Fitting a minibinder to a mannitol phosphotransferase IIA component

The target is the mannitol-specific phosphotransferase enzyme IIA component from Entomoplasmatales. Its binding site mixes greasy side chains with charged and polar ones, so a partner must cover the former without stranding the latter away from water. Our starting point is a helical minibinder of 86 residues.

Target sequence: MQSVKMNCSYKNKKEALKAIINDLKEKGVSEKYLNSIYTREKMASFNIGYKIAIPHGTYEESKNISETWLVIHHLKKPIFWDDSLVQIVVGIAIKNQDQIDLLSNLAINAMNETFYEDLLLKPTEEKLNKLIIAEELWI

Starting binder: KKKEEKIEKIIKVLKKIYDDVDYDIEDDTTEYDLFDAEIRFVKTFLAEMKKVKKKFDKKEFKEVAKEFRKALEKIFKKMDKKEEKK

This is the structural model for those sequences.
């Protein structure tokens, strides 16, 4: 299950993480998993480049995820996030084995310059939903 | 010919990044989250792809994507096996 919030305004990484975590909480994601997002953030940055950050919990807590939630926040203005700008924040509550497909889709679609430049220039919910699915499944 | 060289170069970069991550996985001295290896691979390869000045056509891009998926799946399977032994 996935949802999109368009034109979000956050001052910094801390504010964006809080908003993502609250969104996942409203979807019913457990506090235990949500707390592990902060633990994981201390281990390595969620910023994967290409203006994308992927907040997610630890592997251990992801084992207990029963219902997949992906929440996408598109930022009206990019914010500085560790080492570069971020404009799309994908909050992830997904069982560990399914995360590989998500990472592949995100990376491949972000590398697709025709698609991704258009997404950043003229963002829509439809384009953001396409970002996380395999290109062969686009209509 | 030129297309083949460009693709070969990218596949070499992908393989080098994979080898570096694979080496880190074999190192058993560091506590780490299993997702770390996959994320590091993705971030590193995305950074290298950003340096590519010439865009790939559709066929070339599909080939790069295929090899990228294969490498990432190998990393995950290796980490999953490592966790099973614990």
């Amino acid at each position: 299950m996935q949802s999109v919030k368009m034109n979000c305004s956050y001052k910094n990484k801390k504010e964006a993480l809080k908003a993502i975590i609250n969104d996942l909480k409203e979807k019913g994601v457990s506090e235990k998993y949500l707390n592990s997002i902060y633990t994981r953030e201390k281990m390595a940055s969620f910023n994967i480049g290409y203006k994308i950050a992927i907040p997610h919990g630890t592997y251990e807590e992801s084992k207990n995820i029963s219902e997949t939630w992906l929440v996408i926040h598109h930022l009206k203005k990019p914010i500085f996030w560790d080492d570069s700008l971020v404009q799309i924040v994908v909050g992830i509550a997904i069982k560990n084995q399914d995360q590989i497909d998500l990472l592949s889709n995100l990376a491949i679609n972000a590398m697709n310059e025709t698609f991704y430049e258009d997404l950043l220039l003229k963002p829509t919910e439809e384009k953001l939903n396409k970002l996380i699915i395999a290109e062969e499944l686009w209509i | 010919k030129k297309k083949e060289e460009k693709i070969e170069k990218i596949i070499k970069v992908l393989k080098k990044i994979y080898d570096d991550v694979d080496y880190d996985i074999e190192d058993d001295t560091t506590e780490y989250d299993l997702f770390d290896a996959e994320i590091r691979f993705v971030k590193t390869f995305l950074a290298e792809m950003k340096k590519v000045k010439k865009k790939f056509d559709k066929k070339e891009f599909k080939e790069v994507a295929k090899e990228f998926r294969k490498a990432l799946e190998k990393i995950f399977k290796k980490m999953d096996k490592k966790e099973e032994k614990k």

All structures and binding outcomes here are computed, not measured in the lab. Each candidate carries replacements in the binder and is compared with the parent, the best design so far.

1. Problem: Binder Phe68, in the third helix, rests on target Ser104, Ala107 and Ile108. How should Phe68Tyr rank against the parent? Solution: Far below it in predicted binding. Tyrosine touches the same residues, so the likely cost is burying its hydroxyl without a hydrogen-bond partner.

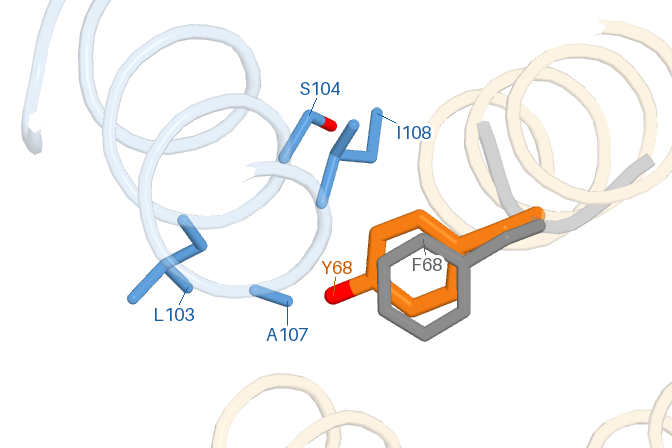
Phe68Tyr beside target Leu103, Ser104, Ala107 and Ile108, with the old side chain gray, the new one orange and the target's residues blue. The close-ups each come from a single predicted structure, whose polar contacts are dashed; the discussion ignores those that don't recur across predictions.

2. Problem: What does Phe68Leu, on that same patch, do to complex formation? Solution: It is predicted to make little difference, and the parent stays. Leucine retains only target Ile108, but a smaller nonpolar group seems acceptable here.

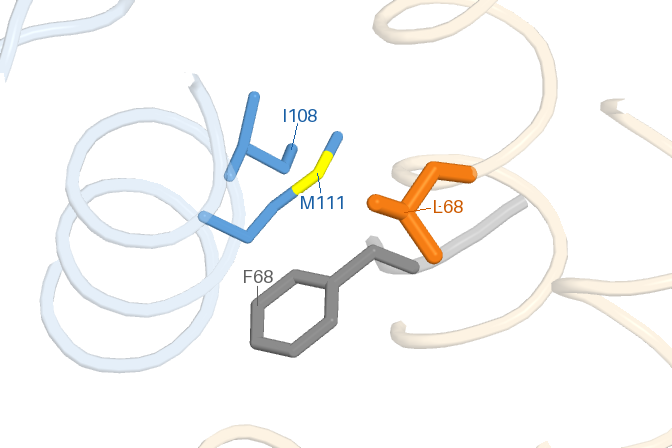
Phe68Leu near target Ile108 and Met111, with the old binder overlaid on the new pose.

3. Problem: Binder Ala65, a turn earlier, sits against target Ile108. Is Ala65Leu at least as good as the parent? Solution: No, it is predicted to fall far short. Leucine still meets Ile108, but binder Phe68 no longer does, suggesting that the extra bulk crowds a close fit.

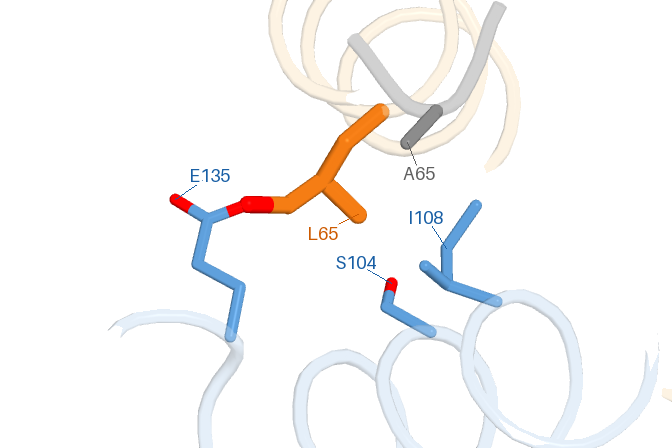
Ala65Leu with target Ser104, Ile108 and Glu135.

4. Problem: Binder Tyr32, in a loop, grazes target Met43, while third-helix Phe61 covers target Ile108, Met111 and Asn112, and Ala65 meets Ile108. Which way does affinity move with Tyr32Thr, Phe61Leu and Ala65Leu? Solution: Downward, in the prediction. Thr32 has no stable contact, Leu61 keeps the ring's partners, and Leu65 adds target Ser104. Ala65Leu is the natural suspect, given its result alone.

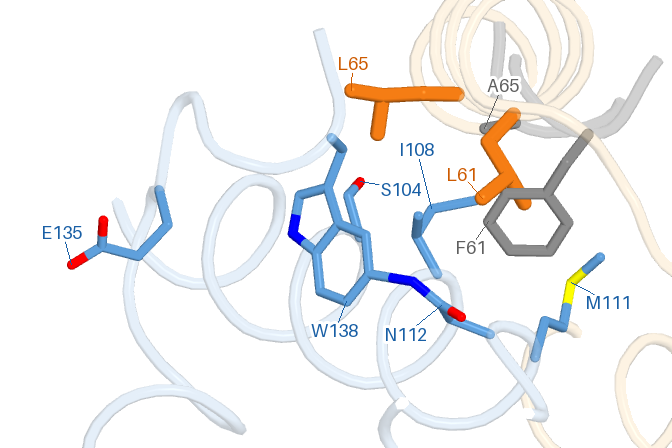
Phe61Leu and Ala65Leu among target Ser104, Ile108, Met111 and Asn112.

5. Problem: Binder Val64, in the third helix, has no lasting contact with the target. Does Val64Ala improve affinity? Solution: No, predicted affinity drops. Alanine makes no contact either, while binder Phe35 and Glu38 lose some of theirs. Valine may support the binder's own fold, but the contacts leave the cause open.

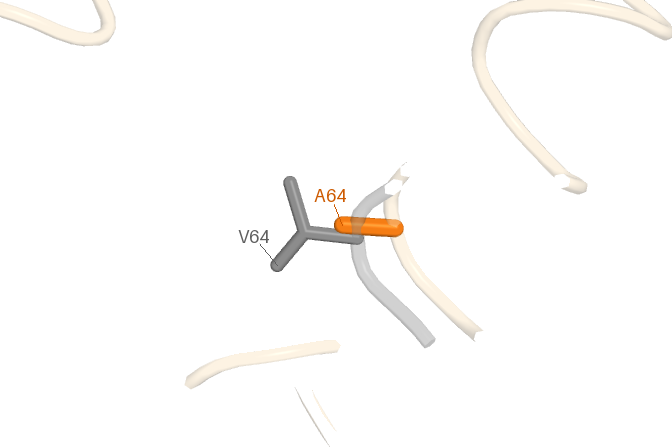
Val64Ala, with no target residue near enough to draw.

6. Problem: In the second helix, binder Leu34 touches target Tyr59, and Phe35 spreads across target His56, Thr58, Tyr59, Ser62, Asn96 and Gln99. Ala65 faces target Ile108. Where does a candidate with Leu34Ile, Phe35Leu and Ala65Ile rank? Solution: Below the parent in modelled binding. Ile34 loses its contact, Leu35 reaches only target Met43, and Ile65 stays on Ile108. Losing the broad ring plausibly hurts, though no replacement is isolated.

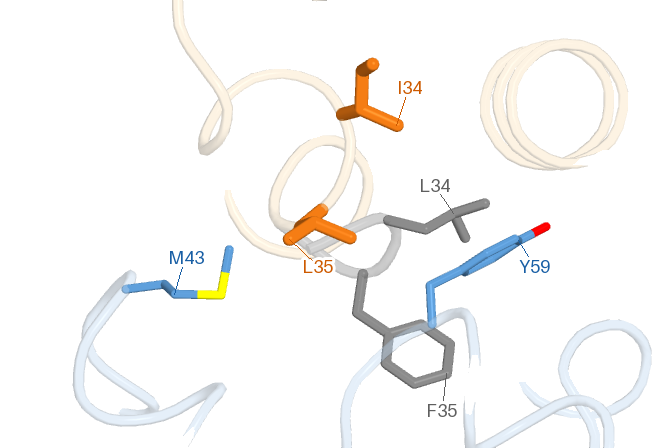
Phe35Leu and Leu34Ile near target Met43 and Tyr59, with the old binder overlaid on the new pose.

7. Problem: Binder loop residue Asp33 touches target Arg40, Met43, Thr58 and Tyr59, hydrogen bonding to the Tyr59 backbone. Binder Phe45, in the second helix, shares target Met111 with Phe61. How do Asp33Tyr, Phe45Tyr and Phe61Asn affect complex formation? Solution: It is predicted to be strongly disfavoured. Tyr45 keeps Met111, but Tyr33 disengages and Asn61 merely brushes target Glu135. Weakening two separate patches probably adds up.

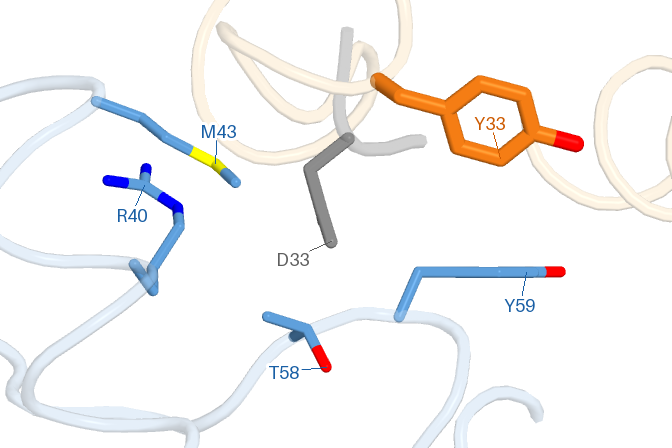
Asp33Tyr with target Arg40, Met43, Thr58 and Tyr59.

8. Problem: Binder Ile39, in the second helix, nestles against target Ile54, His56 and Leu103. Does Ile39Ala match the parent? Solution: No, its predicted binding falls short. Alanine hardly reaches Ile54 and Leu103. Binder Phe35 picks up both but leaves target Thr58 and Tyr59, apparently a poor substitute for filling the space directly.

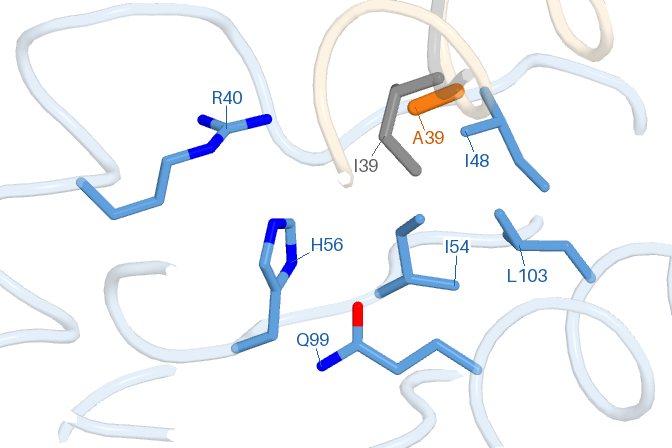
Ile39Ala with target Ile54, His56 and Leu103.

9. Problem: Binder Asp33 holds the target's Tyr59 backbone, second-helix Glu38 lies on target Ile100, and Phe61 covers target Ile108, Met111 and Asn112. Where do Asp33Gly, Glu38Met and Phe61Leu take affinity? Solution: Upward, by prediction, and this candidate becomes the parent. Gly33 skims Tyr59 and Leu61 keeps Asn112, while Met38 spans target Gln99, Ile100 and Leu103. Binder Phe35 moves onto target Ile92, Ile94 and Leu103. Methionine should suit this greasy patch better than a carboxylate, but the credit belongs to the set.

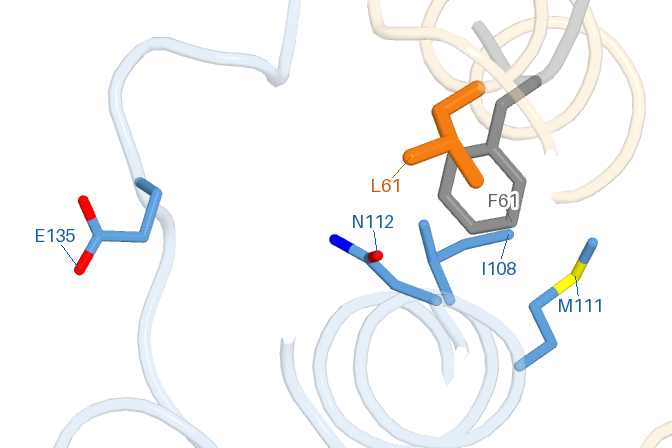
Phe61Leu with target Ile108, Met111, Asn112 and Glu135.

10. Problem: Binder Glu83, near the end of the third helix, leans on target Tyr59. Does Glu83Leu strengthen binding? Solution: Yes, predicted affinity improves, and the replacement is carried forward. The partner is still Tyr59, whose aromatic ring probably makes a better surface for leucine than for a charged group.

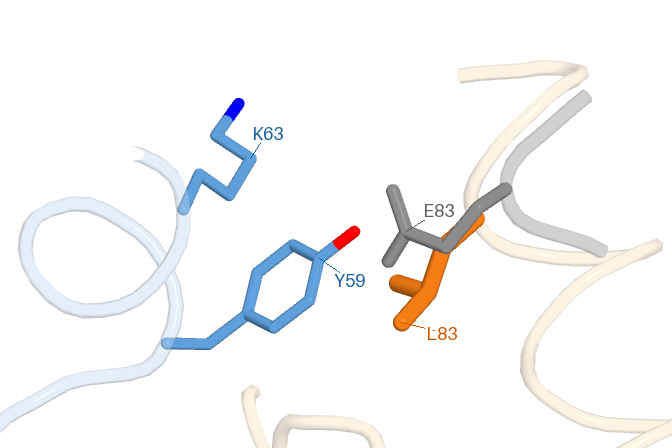
Glu83Leu beside target Tyr59 and Lys63.

11. Problem: Binder Phe68 still lies on target Ser104, Ala107 and Ile108. How does Phe68Leu rank against this parent? Solution: About level in predicted binding, so phenylalanine stays. Leucine holds Ser104 and Ile108, and binder Val64 now reaches Ile108 too. Again the ring appears optional.

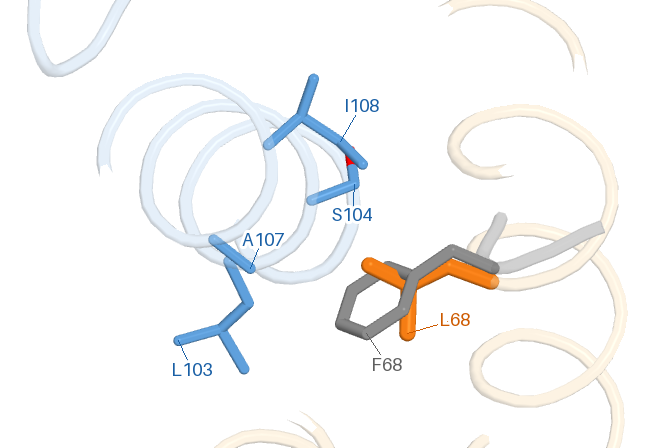
Phe68Leu with target Leu103, Ser104, Ala107 and Ile108.

12. Problem: Binder Lys3, in the first helix, is off the interface, whereas third-helix Ala65 and Glu73 touch target Ile108 and Ile100, respectively. What do Lys3Asp, Ala65Leu and Glu73Lys do to complex formation? Solution: The prediction strongly disfavours it. Asp3 remains uninvolved and the other two keep their partners, but binder Phe56 and Leu61 lose target Met111. Crowding at position 65 may contribute.

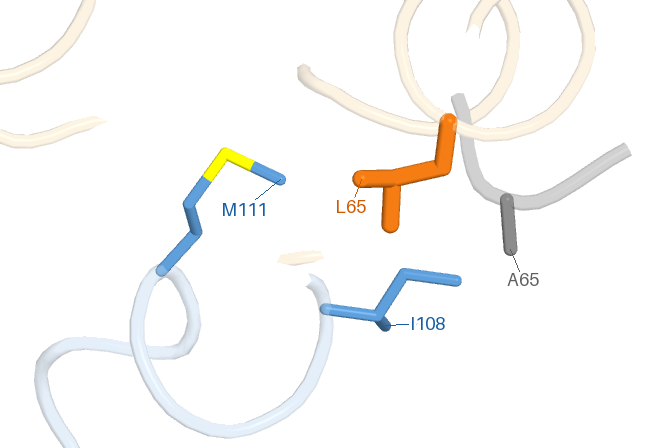
Ala65Leu near target Ile108 and Met111.

13. Problem: Binder Lys43, in the second helix, hydrogen bonds to the backbone of target Asn47 and rests on target Ile48. Does Lys43Ala hold the parent's standard? Solution: No, it is predicted to bind less well. Alanine keeps Ile48 but has no side-chain donor, so the missing hydrogen bond is the likeliest cause.

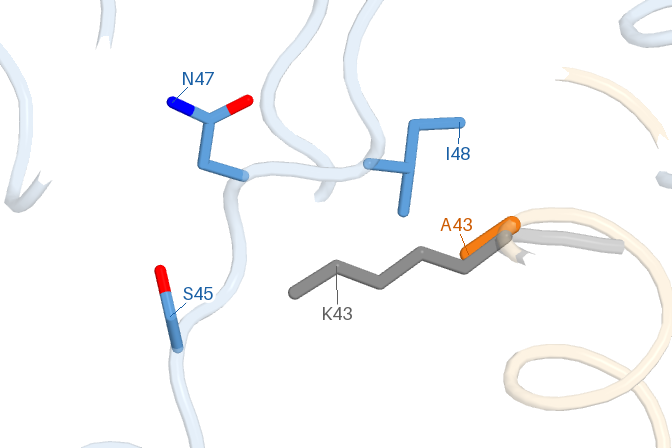
Lys43Ala with target Ser45, Asn47 and Ile48.

14. Problem: Binder Glu73 borders target Ile100. In which direction does affinity go with Glu73Lys alone? Solution: Predicted affinity goes down. Lysine only grazes target Gln97 and Ile100, and the binder shifts, taking its Phe35 off target Ile92 and Ile94. The contacts do not reveal why reversing this charge has such a distant effect.

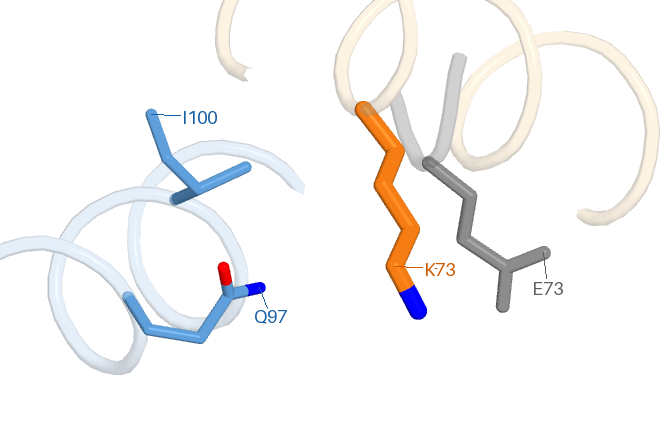
Glu73Lys beside target Gln97 and Ile100.

15. Problem: Binder Tyr32 now brushes target Ala44, Lys43 bonds to the target's Asn47 backbone, and Ala65 meets target Ile108. Do Tyr32Thr, Lys43Ala and Ala65Leu improve affinity? Solution: No, computed affinity drops sharply. Thr32 makes no lasting contact and Ala43 loses the hydrogen bond. Leu65 adds target Met111 and Trp138, but binder Phe56 and Leu61 lose Met111, so its gains may come at its neighbours' expense.

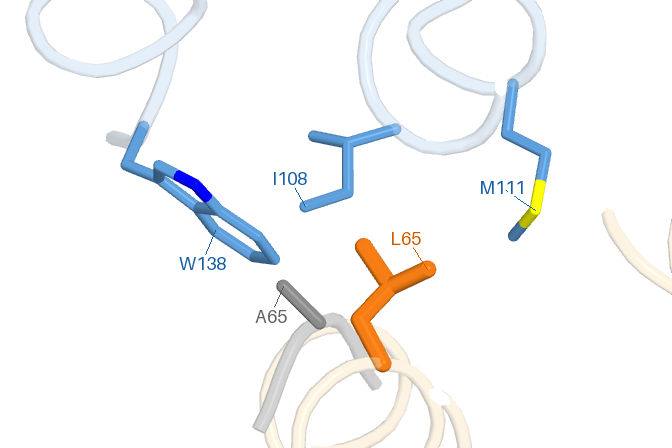
Ala65Leu with target Ile108, Met111 and Trp138.

16. Problem: Binder Asp36, in the second helix, forms a salt bridge with target Arg40 and a hydrogen bond with target His56. Loop residue Lys55 touches target Glu113, and Glu73 touches target Ile100. How does a candidate with Asp36Glu, Lys55Leu and Glu73Asn rank? Solution: Below the parent in predicted binding. The pose moves, Glu36 loses both polar links, Leu55 barely reaches Glu113, and Asn73 hydrogen bonds to target Gln97. The longer acid may fit poorly, though any of the three could be responsible.

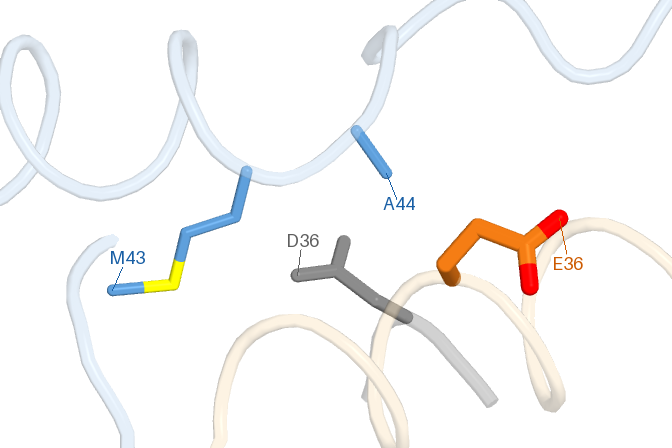
Asp36Glu near target Met43 and Ala44, with the old binder overlaid on the new pose.

17. Problem: Binder Ala65 still abuts target Ile108. How does Ala65Leu alone affect complex formation in this parent? Solution: It is predicted to be heavily disfavoured. Leucine touches target Ser104 and Ile108, while binder Phe35 slips off target Ile92 and Ile94. Bulk here seems to disturb how the whole binder sits.

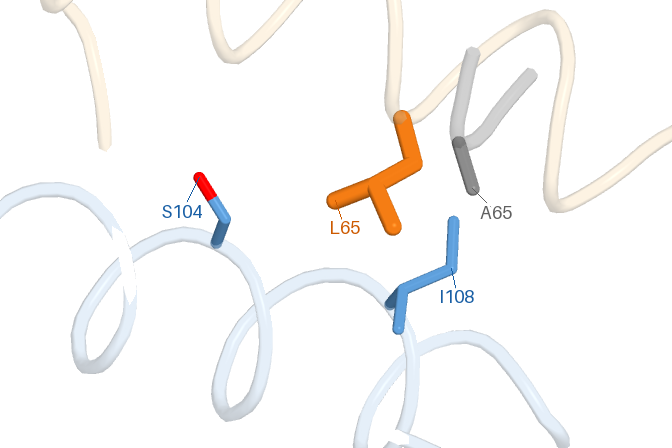
Ala65Leu against target Ser104 and Ile108.

18. Problem: Binder Asp20, in the first helix, is clear of the target, loop residue Lys54 skims target Glu113, and third-helix Phe76 lies on target Asn96 and Ile100. With Asp20Glu, Lys54Leu and Phe76Ala, is the candidate as good as the parent? Solution: Yes, it roughly matches in predicted binding, and the parent is kept. Glu20 and Leu54 make no stable contacts, and Ala76 scarcely reaches Ile100. The ring at 76 looks dispensable, at least in this combination.

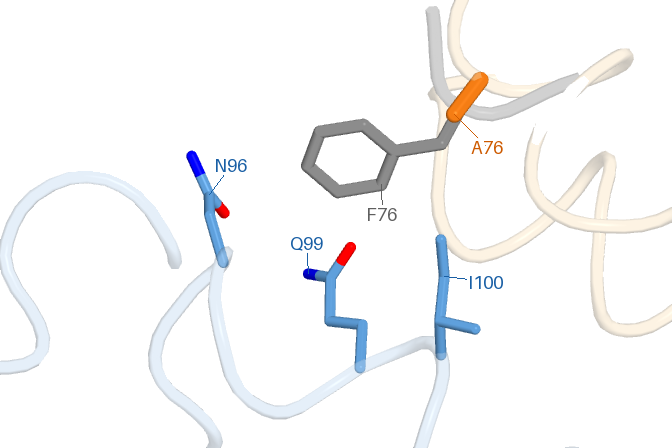
Phe76Ala with target Asn96, Gln99 and Ile100.

19. Problem: Binder Phe56, in a loop, rests on target Met111. Which way does Phe56Met move affinity? Solution: Predicted affinity stays about where it is, and so does the parent. Methionine only brushes Met111, and binder Leu61 and Val64 lose it, but binder Leu46 gains that contact, perhaps compensating.

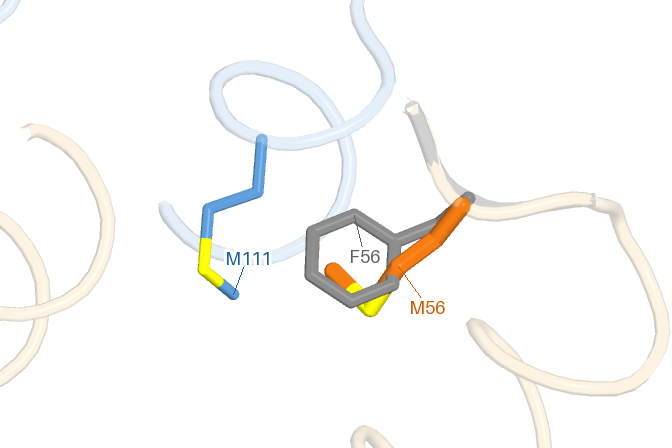
Phe56Met beside target Met111.

The best design overall is candidate 10, carrying Asp33Gly, Glu38Met, Phe61Leu and Glu83Leu. It is predicted to bind better than the starting design, with a confidently modelled interface.

Final binder: KKKEEKIEKIIKVLKKIYDDVDYDIEDDTTEYGLFDAMIRFVKTFLAEMKKVKKKFDKKELKEVAKEFRKALEKIFKKMDKKLEKK

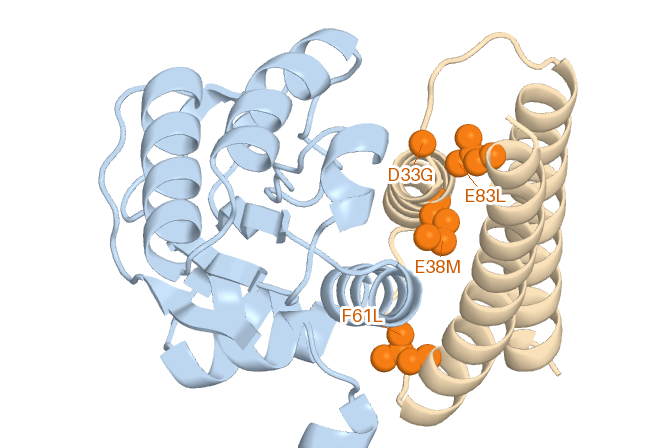
The final complex, with the target pale blue, the binder pale orange and side chains that differ from the start as orange spheres.

For this target, the predictions favour nonpolar packing held in place by a few polar links. Binder Phe35, Met38 and Ile39 cover the patch around target Ile54, Ile92, Ile94, Ile100 and Leu103, although only Ile39 is tested alone. Position 68 takes phenylalanine or leucine against target Ile108, and leucine at 83 suits target Tyr59 better than glutamate does. Binder Lys43 is worth keeping for its bond to the target's Asn47 backbone, as, less certainly, is Asp36 for target Arg40 and His56.

The predictions also favour a small residue at binder position 65, since every candidate that enlarges the alanine fares worse. They argue against a hydroxyl on the ring at 68, lysine at 73, and trimming Ile39 or Val64 to alanine.